Replacing residues in a minibinder against a 4Fe-4S dicluster protein

The target was a 4Fe-4S dicluster domain-containing protein from Candidatus Verstraetearchaeota.

Target sequence: MMSYIVAPQKKLKEPIPVPGTKEKVTDLVIIHDQTKCTGCGQCMIGCAYKHFRTFDRRFGLLYVYEDPINKGRYVNANCSHCVFPMCLASCPKEAIYKDEKGIVRISPLLCVGCGTCNQACPIGIPRLDEERKVYVKCDFCDGEWPMCVQMCSSNALRLLPRKEAFEYVKKLRGGK

Starting binder: QEELMKELTIVSKKYLAGEISYKEYLREMRAIKRKMEKKYSAEEAKEAIEEHQIIVSNHFQYPQ

Folding the sequences together gives this model.
């Protein structure tokens, strides 16, 4: 199954560095600091507008909701564009692939709307586009500076090198 | 036959659903890591385990 680490062949634009870094898109991950998040939803609205030209936050490709354990706090589900993407591994139509930038994408031409990718993702990132009857997911804003991070005025959403992200989240939990 | 990756996902979902504690989650993750080291490389096992711990940490940052 490690074969999904190798991106499928496709015609791609030249790699573009993420602003302020020399890292590839997949060398970066979006981390959520729950202590800073206000639950305002601007990240979801900005994402919805960028991708679907609507201000209905339900169209966003990331999800923020109230923490079921810590009331008044908010949790986040952002696509990590995984090194080992279970959505890719599970797709019966091989509609999901990792491109040369390392972005995990769903081909709408191959997708049949079965939902296996949502079930395989630990946090359920792929969702049904009810109008087109295919699954859609975060595309890391095609390698540009992520709209969700840009919209987050409280700086709860942070763009970090993947190699540093594990230690950073441990600090958020008090070192555990 | 990527049963270990499916096992990893199942354990992460159990934690996110509140079915197991954070301590139980870490114990299960260490057990899966040892199995993955036998089938893959130590580095790939570490990456897969840390990836899932990052994913669940974004979801709940104050473990039970």
């Amino acid at each position: 199954m490690m074969s999904y680490i190798v991106a499928p062949q496709k015609k791609l634009k030249e790699p573009i560095p993420v602003p302020g870094t020399k890292e590839k898109v997949t060398d970066l991950v979006i981390i959520h600091d729950q202590t800073k998040c206000t639950g305002c939803g601007q990240c979801m609205i900005g994402c919805a507008y960028k991708h679907f030209r609507t201000f209905d936050r339900r169209f966003g490709l990331l999800y923020v909701y109230e923490d079921p354990i810590n009331k008044g706090r908010y949790v986040n589900a952002n696509c990590s564009h995984c090194v080992f993407p279970m959505c890719l591994a599970s797709c019966p139509k091989e509609a999901i692939y990792k491109d040369e930038k390392g972005i995990v994408r769903i081909s709408p031409l191959l997708c049949v709307g079965c939902g296996t990718c949502n079930q395989a993702c630990p946090i359920g990132i792929p969702r049904l586009d009810e109008e087109r009857k295919v699954y859609v997911k975060c595309d890391f804003c095609d390698g540009e500076w992520p709209m969700c991070v840009q919209m987050c005025s409280s700086n709860a959403l942070r763009l970090l090198p993947r190699k540093e992200a594990f230690e950073y989240v441990k600090k958020l939990r008090g070192g555990k | 036959q990527e049963e270990l990756m499916k096992e990893l996902t199942i354990v992460s979902k159990k934690y996110l659903a509140g079915e197991i504690s954070y301590k139980e989650y870490l114990r299960e993750m260490r057990a899966i890591k040892r199995k993955m080291e036998k089938k893959y490389s130590a580095e790939e096992a570490k990456e897969a385990i840390e990836e899932h711990q990052i994913i669940v940490s974004n979801h709940f940052q104050y473990p039970q």

The structures and binding effects described here, however believable, were computed and not measured.

The first step was K13S+A48I. Binder K13, in helix 1, hydrogen-bonded to the backbone of target Q119 and lay against P122, while A48, in helix 3, met target F84. The pair was predicted to diminish binding sharply, and the starting design remained the incumbent. No reliable complex emerged. Serine probably lacked lysine's reach, or isoleucine crowded F84.

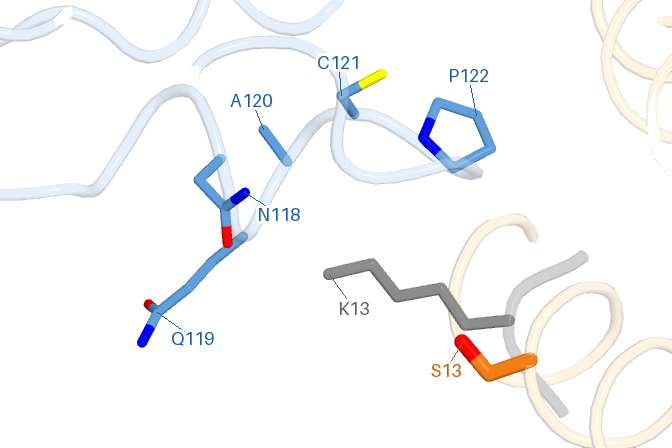
K13S near target Q119 and P122, with the old side chain gray, the new one orange and target residues blue. Here and below, any dashes link polar atoms that lie close in one sampled model; the text follows the consensus of the predictions, so the two can differ.

Next came Y40L+N58F+H59F+P63E. Loop residues Y40 and P63 had no stable partners, but in helix 3, N58 hydrogen-bonded to the backbone of target I30 and H32, and H59 to target Y65 and the N76 backbone. The variant was predicted to bind far worse. Its placement was uncertain, plausibly because phenylalanine side chains cannot make those bonds.

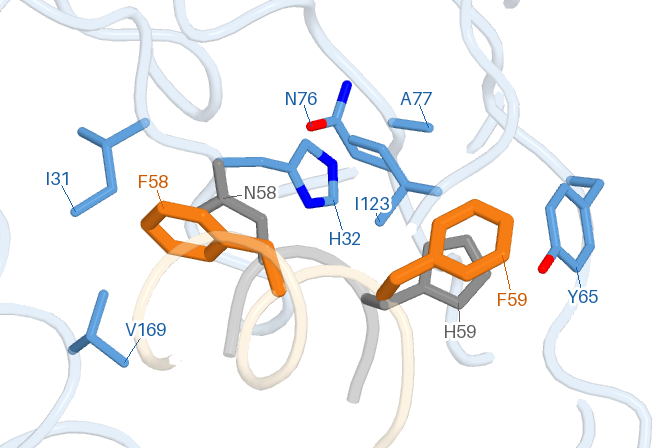
H59F and N58F near target I31, H32, Y65 and N76.

In L16A+E47Q, the original L16 of helix 1 grazed target P122 and I123, and E47 of helix 3 rested on target F84. The replacements were predicted to diminish binding greatly. No dependable pose was found, and such modest contacts did not explain the loss.

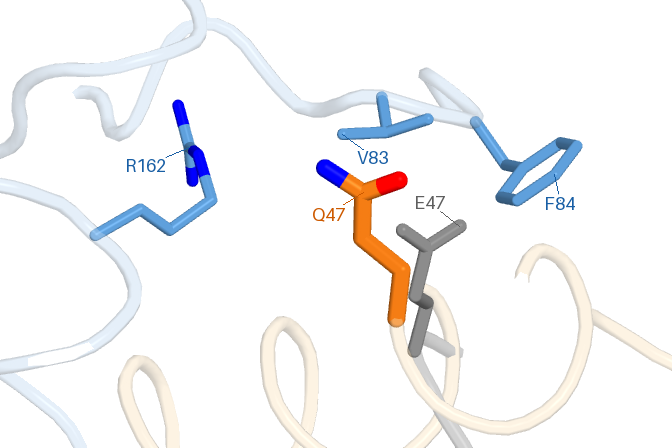
E47Q near target V83, F84 and R162.

K6F+Y22K replaced a helix 1 lysine that brushed target M86 and a helix 2 tyrosine that lay along target R173 and hydrogen-bonded to it. This design was predicted to bind worse. F6 settled against M86, but K22 put a positive charge beside R173, and repulsion may have outweighed the added packing.

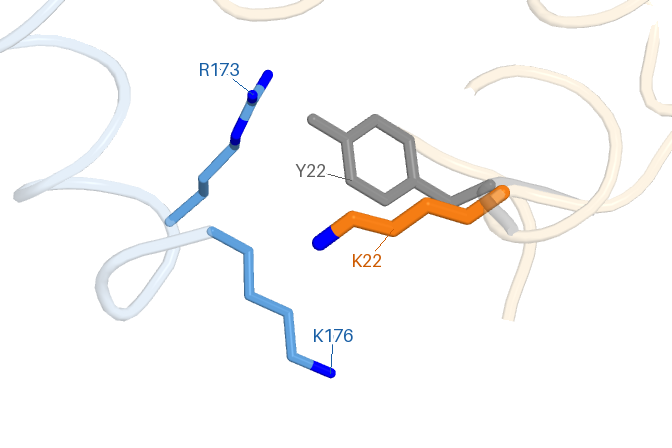
Y22K near target R173 and K176.

E51F+F60Y followed. In helix 3, E51 formed a salt bridge with target R162 and hydrogen bonds to the V83 and F84 backbone; loop residue F60 contacted target D67, P68 and V75. The step was predicted to diminish binding. F51 lay against target S80, V83 and R162, while Y60 only skimmed its neighbors. Nonpolar contact was probably a poor substitute for the carboxylate's bonds.

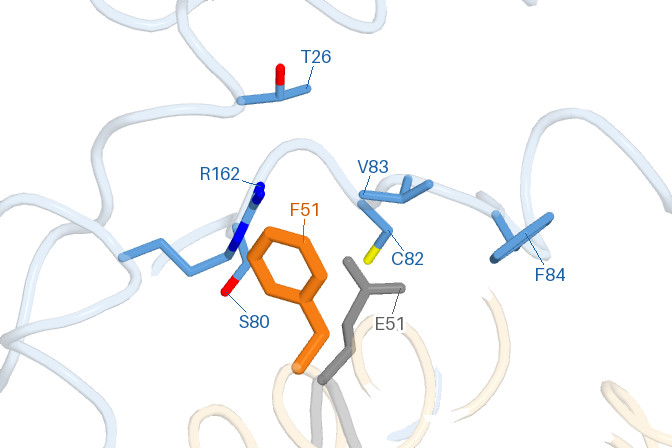
E51F near target S80, V83, F84 and R162.

Y40R+E44Q involved the partnerless loop tyrosine and a helix 3 glutamate that just reached target F84. The result was predicted to bind much worse. It had no trustworthy pose, for reasons the old contacts did not reveal.

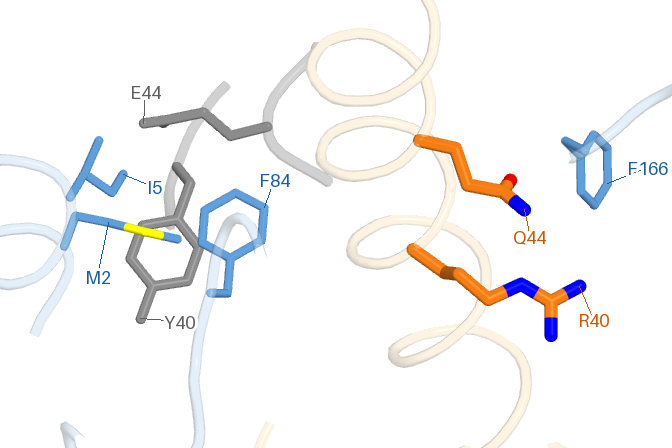
Y40R and E44Q, overlaid on the incumbent's pose, with target M2, I5, F84 and F166.

In I55H+Y62L, I55 of helix 3 had rested on target I123, and Y62 of the tail loop on target Q34 and N70. The pair was predicted to diminish binding severely. The binder found no clear position. Histidine may have been too polar for I123, or leucine a poor stand-in for a ring.

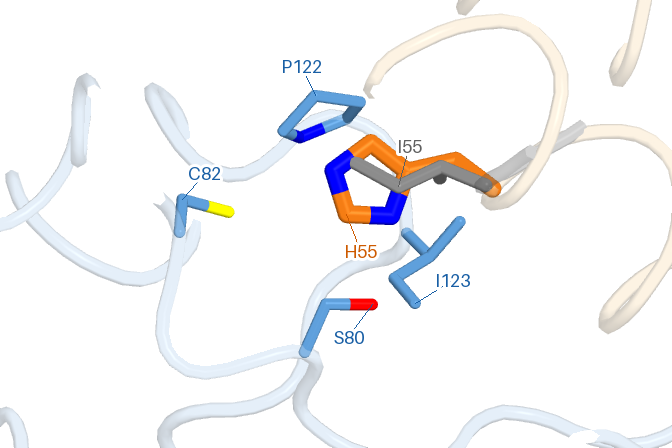
I55H near target S80, C82, P122 and I123.

K13N+S57D+N58L+Q61R revisited K13 and N58, both bonded to target backbone. It also replaced S57, which touched target V169 from helix 3, and Q61, a tail residue bonded to the backbone of target H32. Binding was predicted to be far worse. No credible complex formed, perhaps because three hydrogen-bonding side chains changed at once.

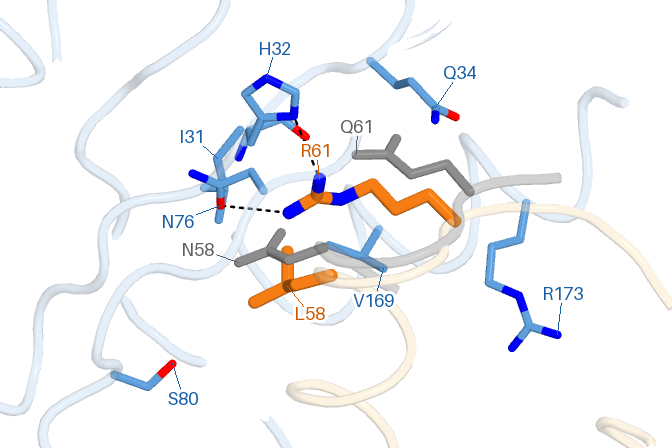
Q61R and N58L near target I31, H32, Q34 and R173.

The next step was M5F+K35R+S57L+Y62F. M5 of helix 1 contacted target F84, K35 of helix 2 had no lasting partner, S57 met target V169, and Y62 lay on target Q34 and N70. The combination was predicted to boost binding and became the incumbent. F5 covered target F84 and M86, and L57 kept the V169 contact. F62 lay against target Q34 and R73, its backbone bonding to Q34. Binder R35 remained free, and Y22 lost its hydrogen bond to target R173. Better nonpolar coverage probably helped, though no single replacement could be credited.

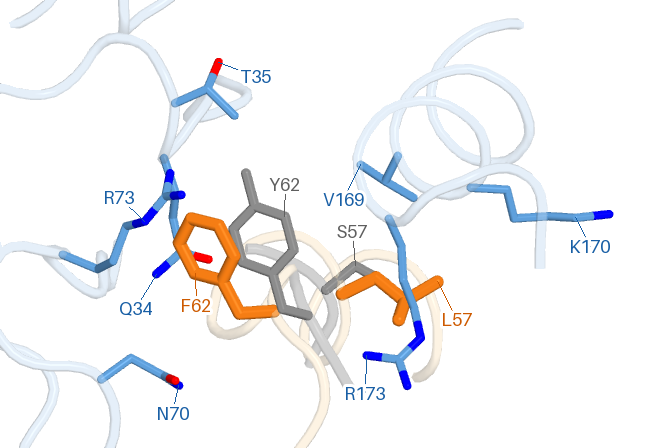
Y62F and S57L near target Q34, R73 and V169.

H59P+P63Q altered the histidine that bonded to target Y65 and N76 and the tail proline that grazed target N70 and R173. This variant was predicted to bind far worse than the new incumbent. Both new residues made only glancing contacts, and binder L57 left target V169. Proline offers no hydrogen-bond donor and may also have distorted helix 3.

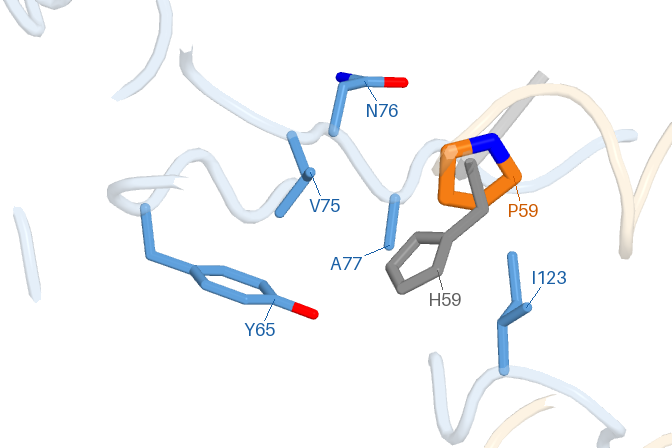
H59P near target Y65, V75, N76 and I123.

T9V+S12D changed two helix 1 residues facing target P122, which T9 pressed against and S12 merely brushed. The design was predicted to bind better and took over as incumbent. V9 reached target M86 as well as P122, and binder D12 and I55 both settled against P122. Exchanging threonine's hydroxyl for a methyl likely suited this nonpolar patch, although D12 may have contributed too.

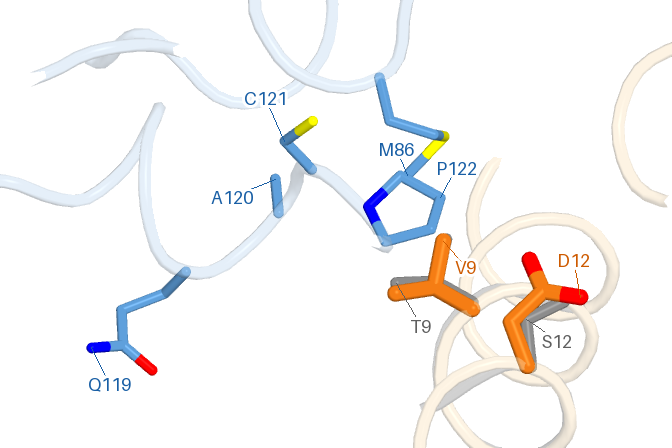
T9V and S12D near target M86 and P122.

In E50P+F62Q, E50 had lain on target F166, and F62 on target Q34, T35 and R73. The step was predicted to diminish binding greatly. No convincing pose remained. A proline within helix 3 could have bent it, and glutamine lacked the ring's broad face.

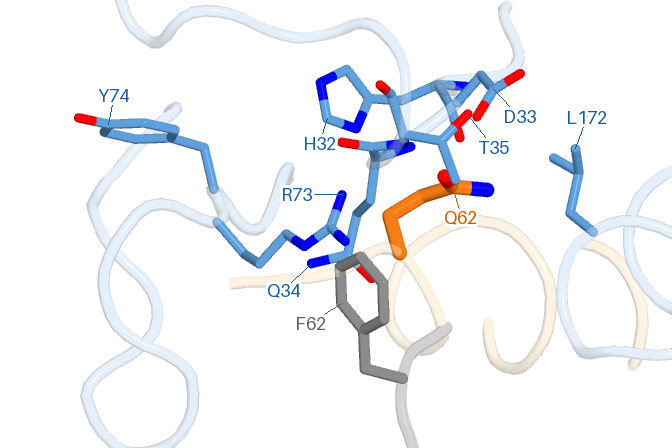
F62Q, overlaid on the incumbent's pose, near target Q34, T35 and R73.

L16I+P63R replaced two lightly engaged residues, L16 beside target P122 and I123, and P63 beside target N70 and R173. The pair was predicted to boost binding, making it the incumbent. I16 stayed peripheral, but R63 formed a salt bridge with target D67, lay against I69 and bonded through its backbone to R173. Binder Y15 also gained a hydrogen bond to R173. The new charge pair seemed the likeliest cause.

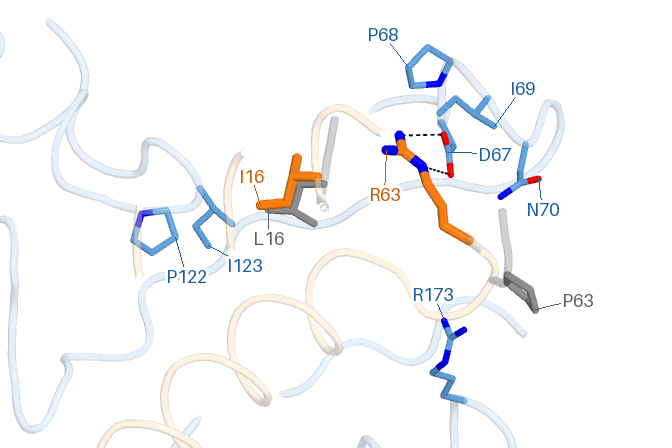
P63R and L16I near target D67, I69, P122 and R173.

Q53E+F60Y+Q61E+F62V came next. Q53 of helix 3 touched target F166, and F60 touched target V75. Q61 bonded to the backbone of target H32 and Q34, and F62 lay across target Q34, T35 and R73. The variant was predicted to bind much worse. E53 gained a salt bridge with target K170, and Y60 met target D67, I69 and V75, but E61 lost its hydrogen bonds and V62 hardly engaged. Loosening the tail apparently cost more than those gains repaid.

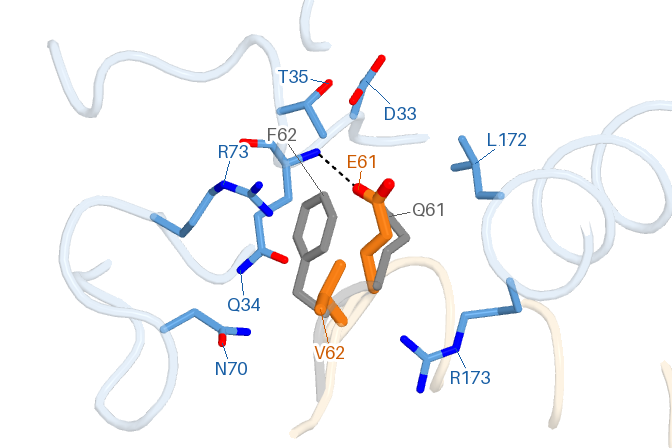
Q61E and F62V near target Q34, T35, R73 and R173.

V9W+N58Y put large rings where V9 met target M86 and P122 and where N58 bonded to the backbone of target I30 and H32. It was predicted to diminish binding steeply. The model gave no reliable placement. Either ring may have been too bulky, and asparagine's bonding amide was again missing.

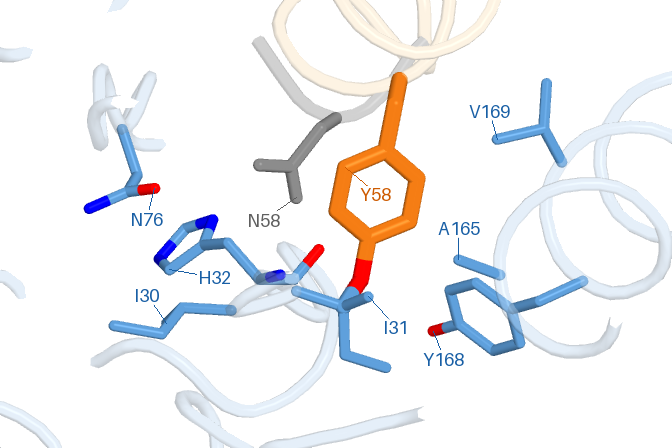
N58Y near target I30, I31 and H32.

D12A+R63Q replaced the aspartate on target P122 and the arginine paired with target D67. The design was predicted to bind far worse. A12 scarcely reached P122, Q63 touched only target R173, and binder V9 lost target M86. Both lost contacts and the missing salt bridge could have mattered.

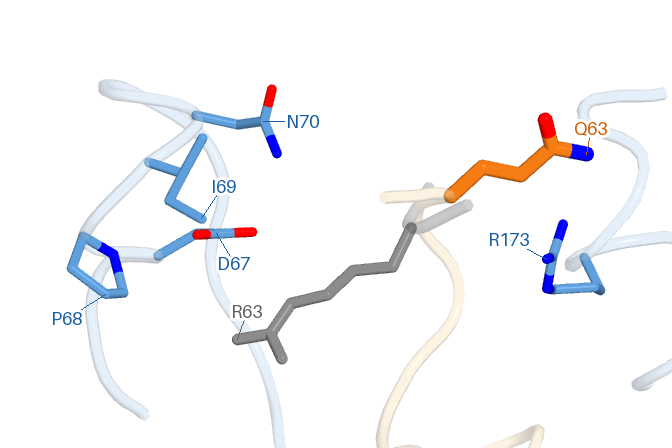
R63Q near target D67, I69 and R173.

K13E+A48L returned to the lysine bonded to target Q119 and the alanine against target F84. These replacements were predicted to diminish binding heavily. L48 still met F84, but E13 held no stable contact, and binder F5 and V9 lost packing. Glutamate cannot donate lysine's hydrogen bond, so helix 1 may have lost an anchor; leucine may also have displaced it.

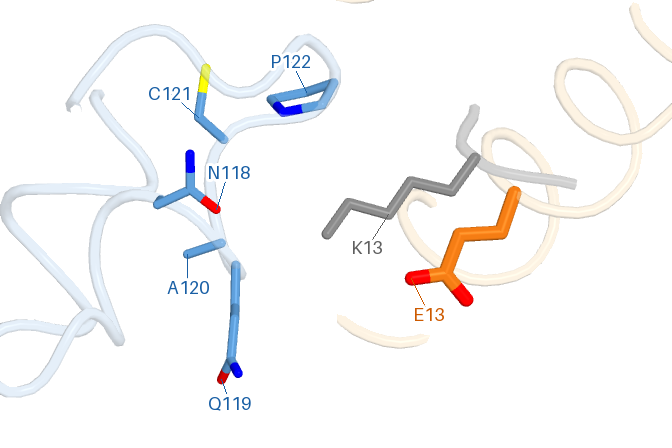
K13E near target Q119 and P122.

In V9T+H59V, V9 had spanned target M86 and P122, while H59 bonded to target N76 and contacted V75 and I123. The variant was predicted to bind substantially worse. T9 kept only P122, and V59 lay against target V75, A77 and I123 without the N76 bonds. As with phenylalanine and proline here, nonpolar surface seemed unable to replace histidine.

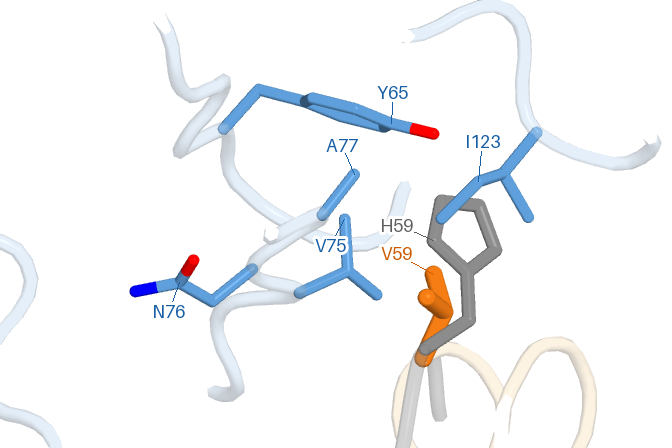
H59V near target V75, N76, A77 and I123.

L57E+R63E put acids in place of the leucine on target V169 and K170 and the arginine bridging to target D67. The step was predicted to diminish binding sharply. E57 retained only V169, and E63 merely grazed target R173. Charge reversal removed the salt bridge and probably discouraged any approach to D67.

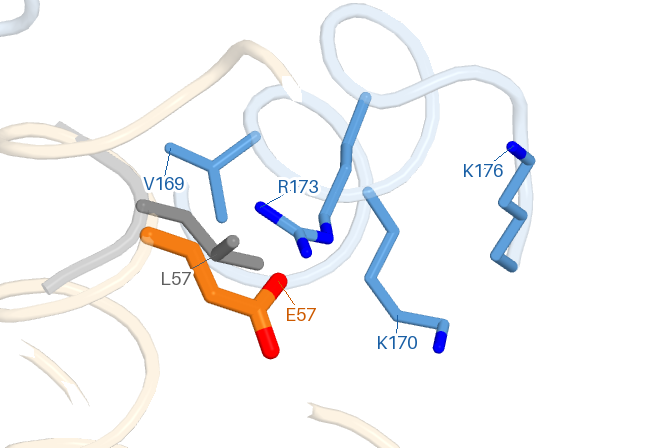
L57E near target V169, K170 and R173.

The best design overall carried M5F+T9V+S12D+L16I+K35R+S57L+Y62F+P63R. It was predicted to bind far better than the start, with a confidently modelled interface.

Final binder: QEELFKELVIVDKKYIAGEISYKEYLREMRAIKRRMEKKYSAEEAKEAIEEHQIIVLNHFQFRQ

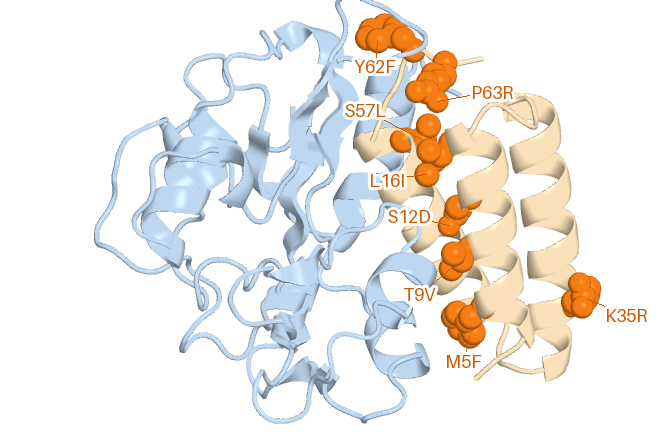
The final complex, with the target pale blue, the binder pale orange and side chains differing from the start as orange spheres.

Since replacements always came in groups, preferences at single positions remained inferences. The predictions favored moderate nonpolar coverage: binder F5 and V9 over target F84, M86 and P122, I55 against target I123, L57 on target V169, and an aromatic ring at 62 beside target Q34 and R73. They also favored keeping binder K13, E51, N58, H59 and Q61, whose polar side chains bonded to target backbone, along with Y22 beside target R173. Opposite charges paired binder E51 with target R162 and binder R63 with target D67.

The predictions disfavored trading those polar anchors for hydrophobic residues, enlarging A48, putting tryptophan at 9 or proline in helix 3, placing acids at 57, and setting like charges beside target R173 or D67.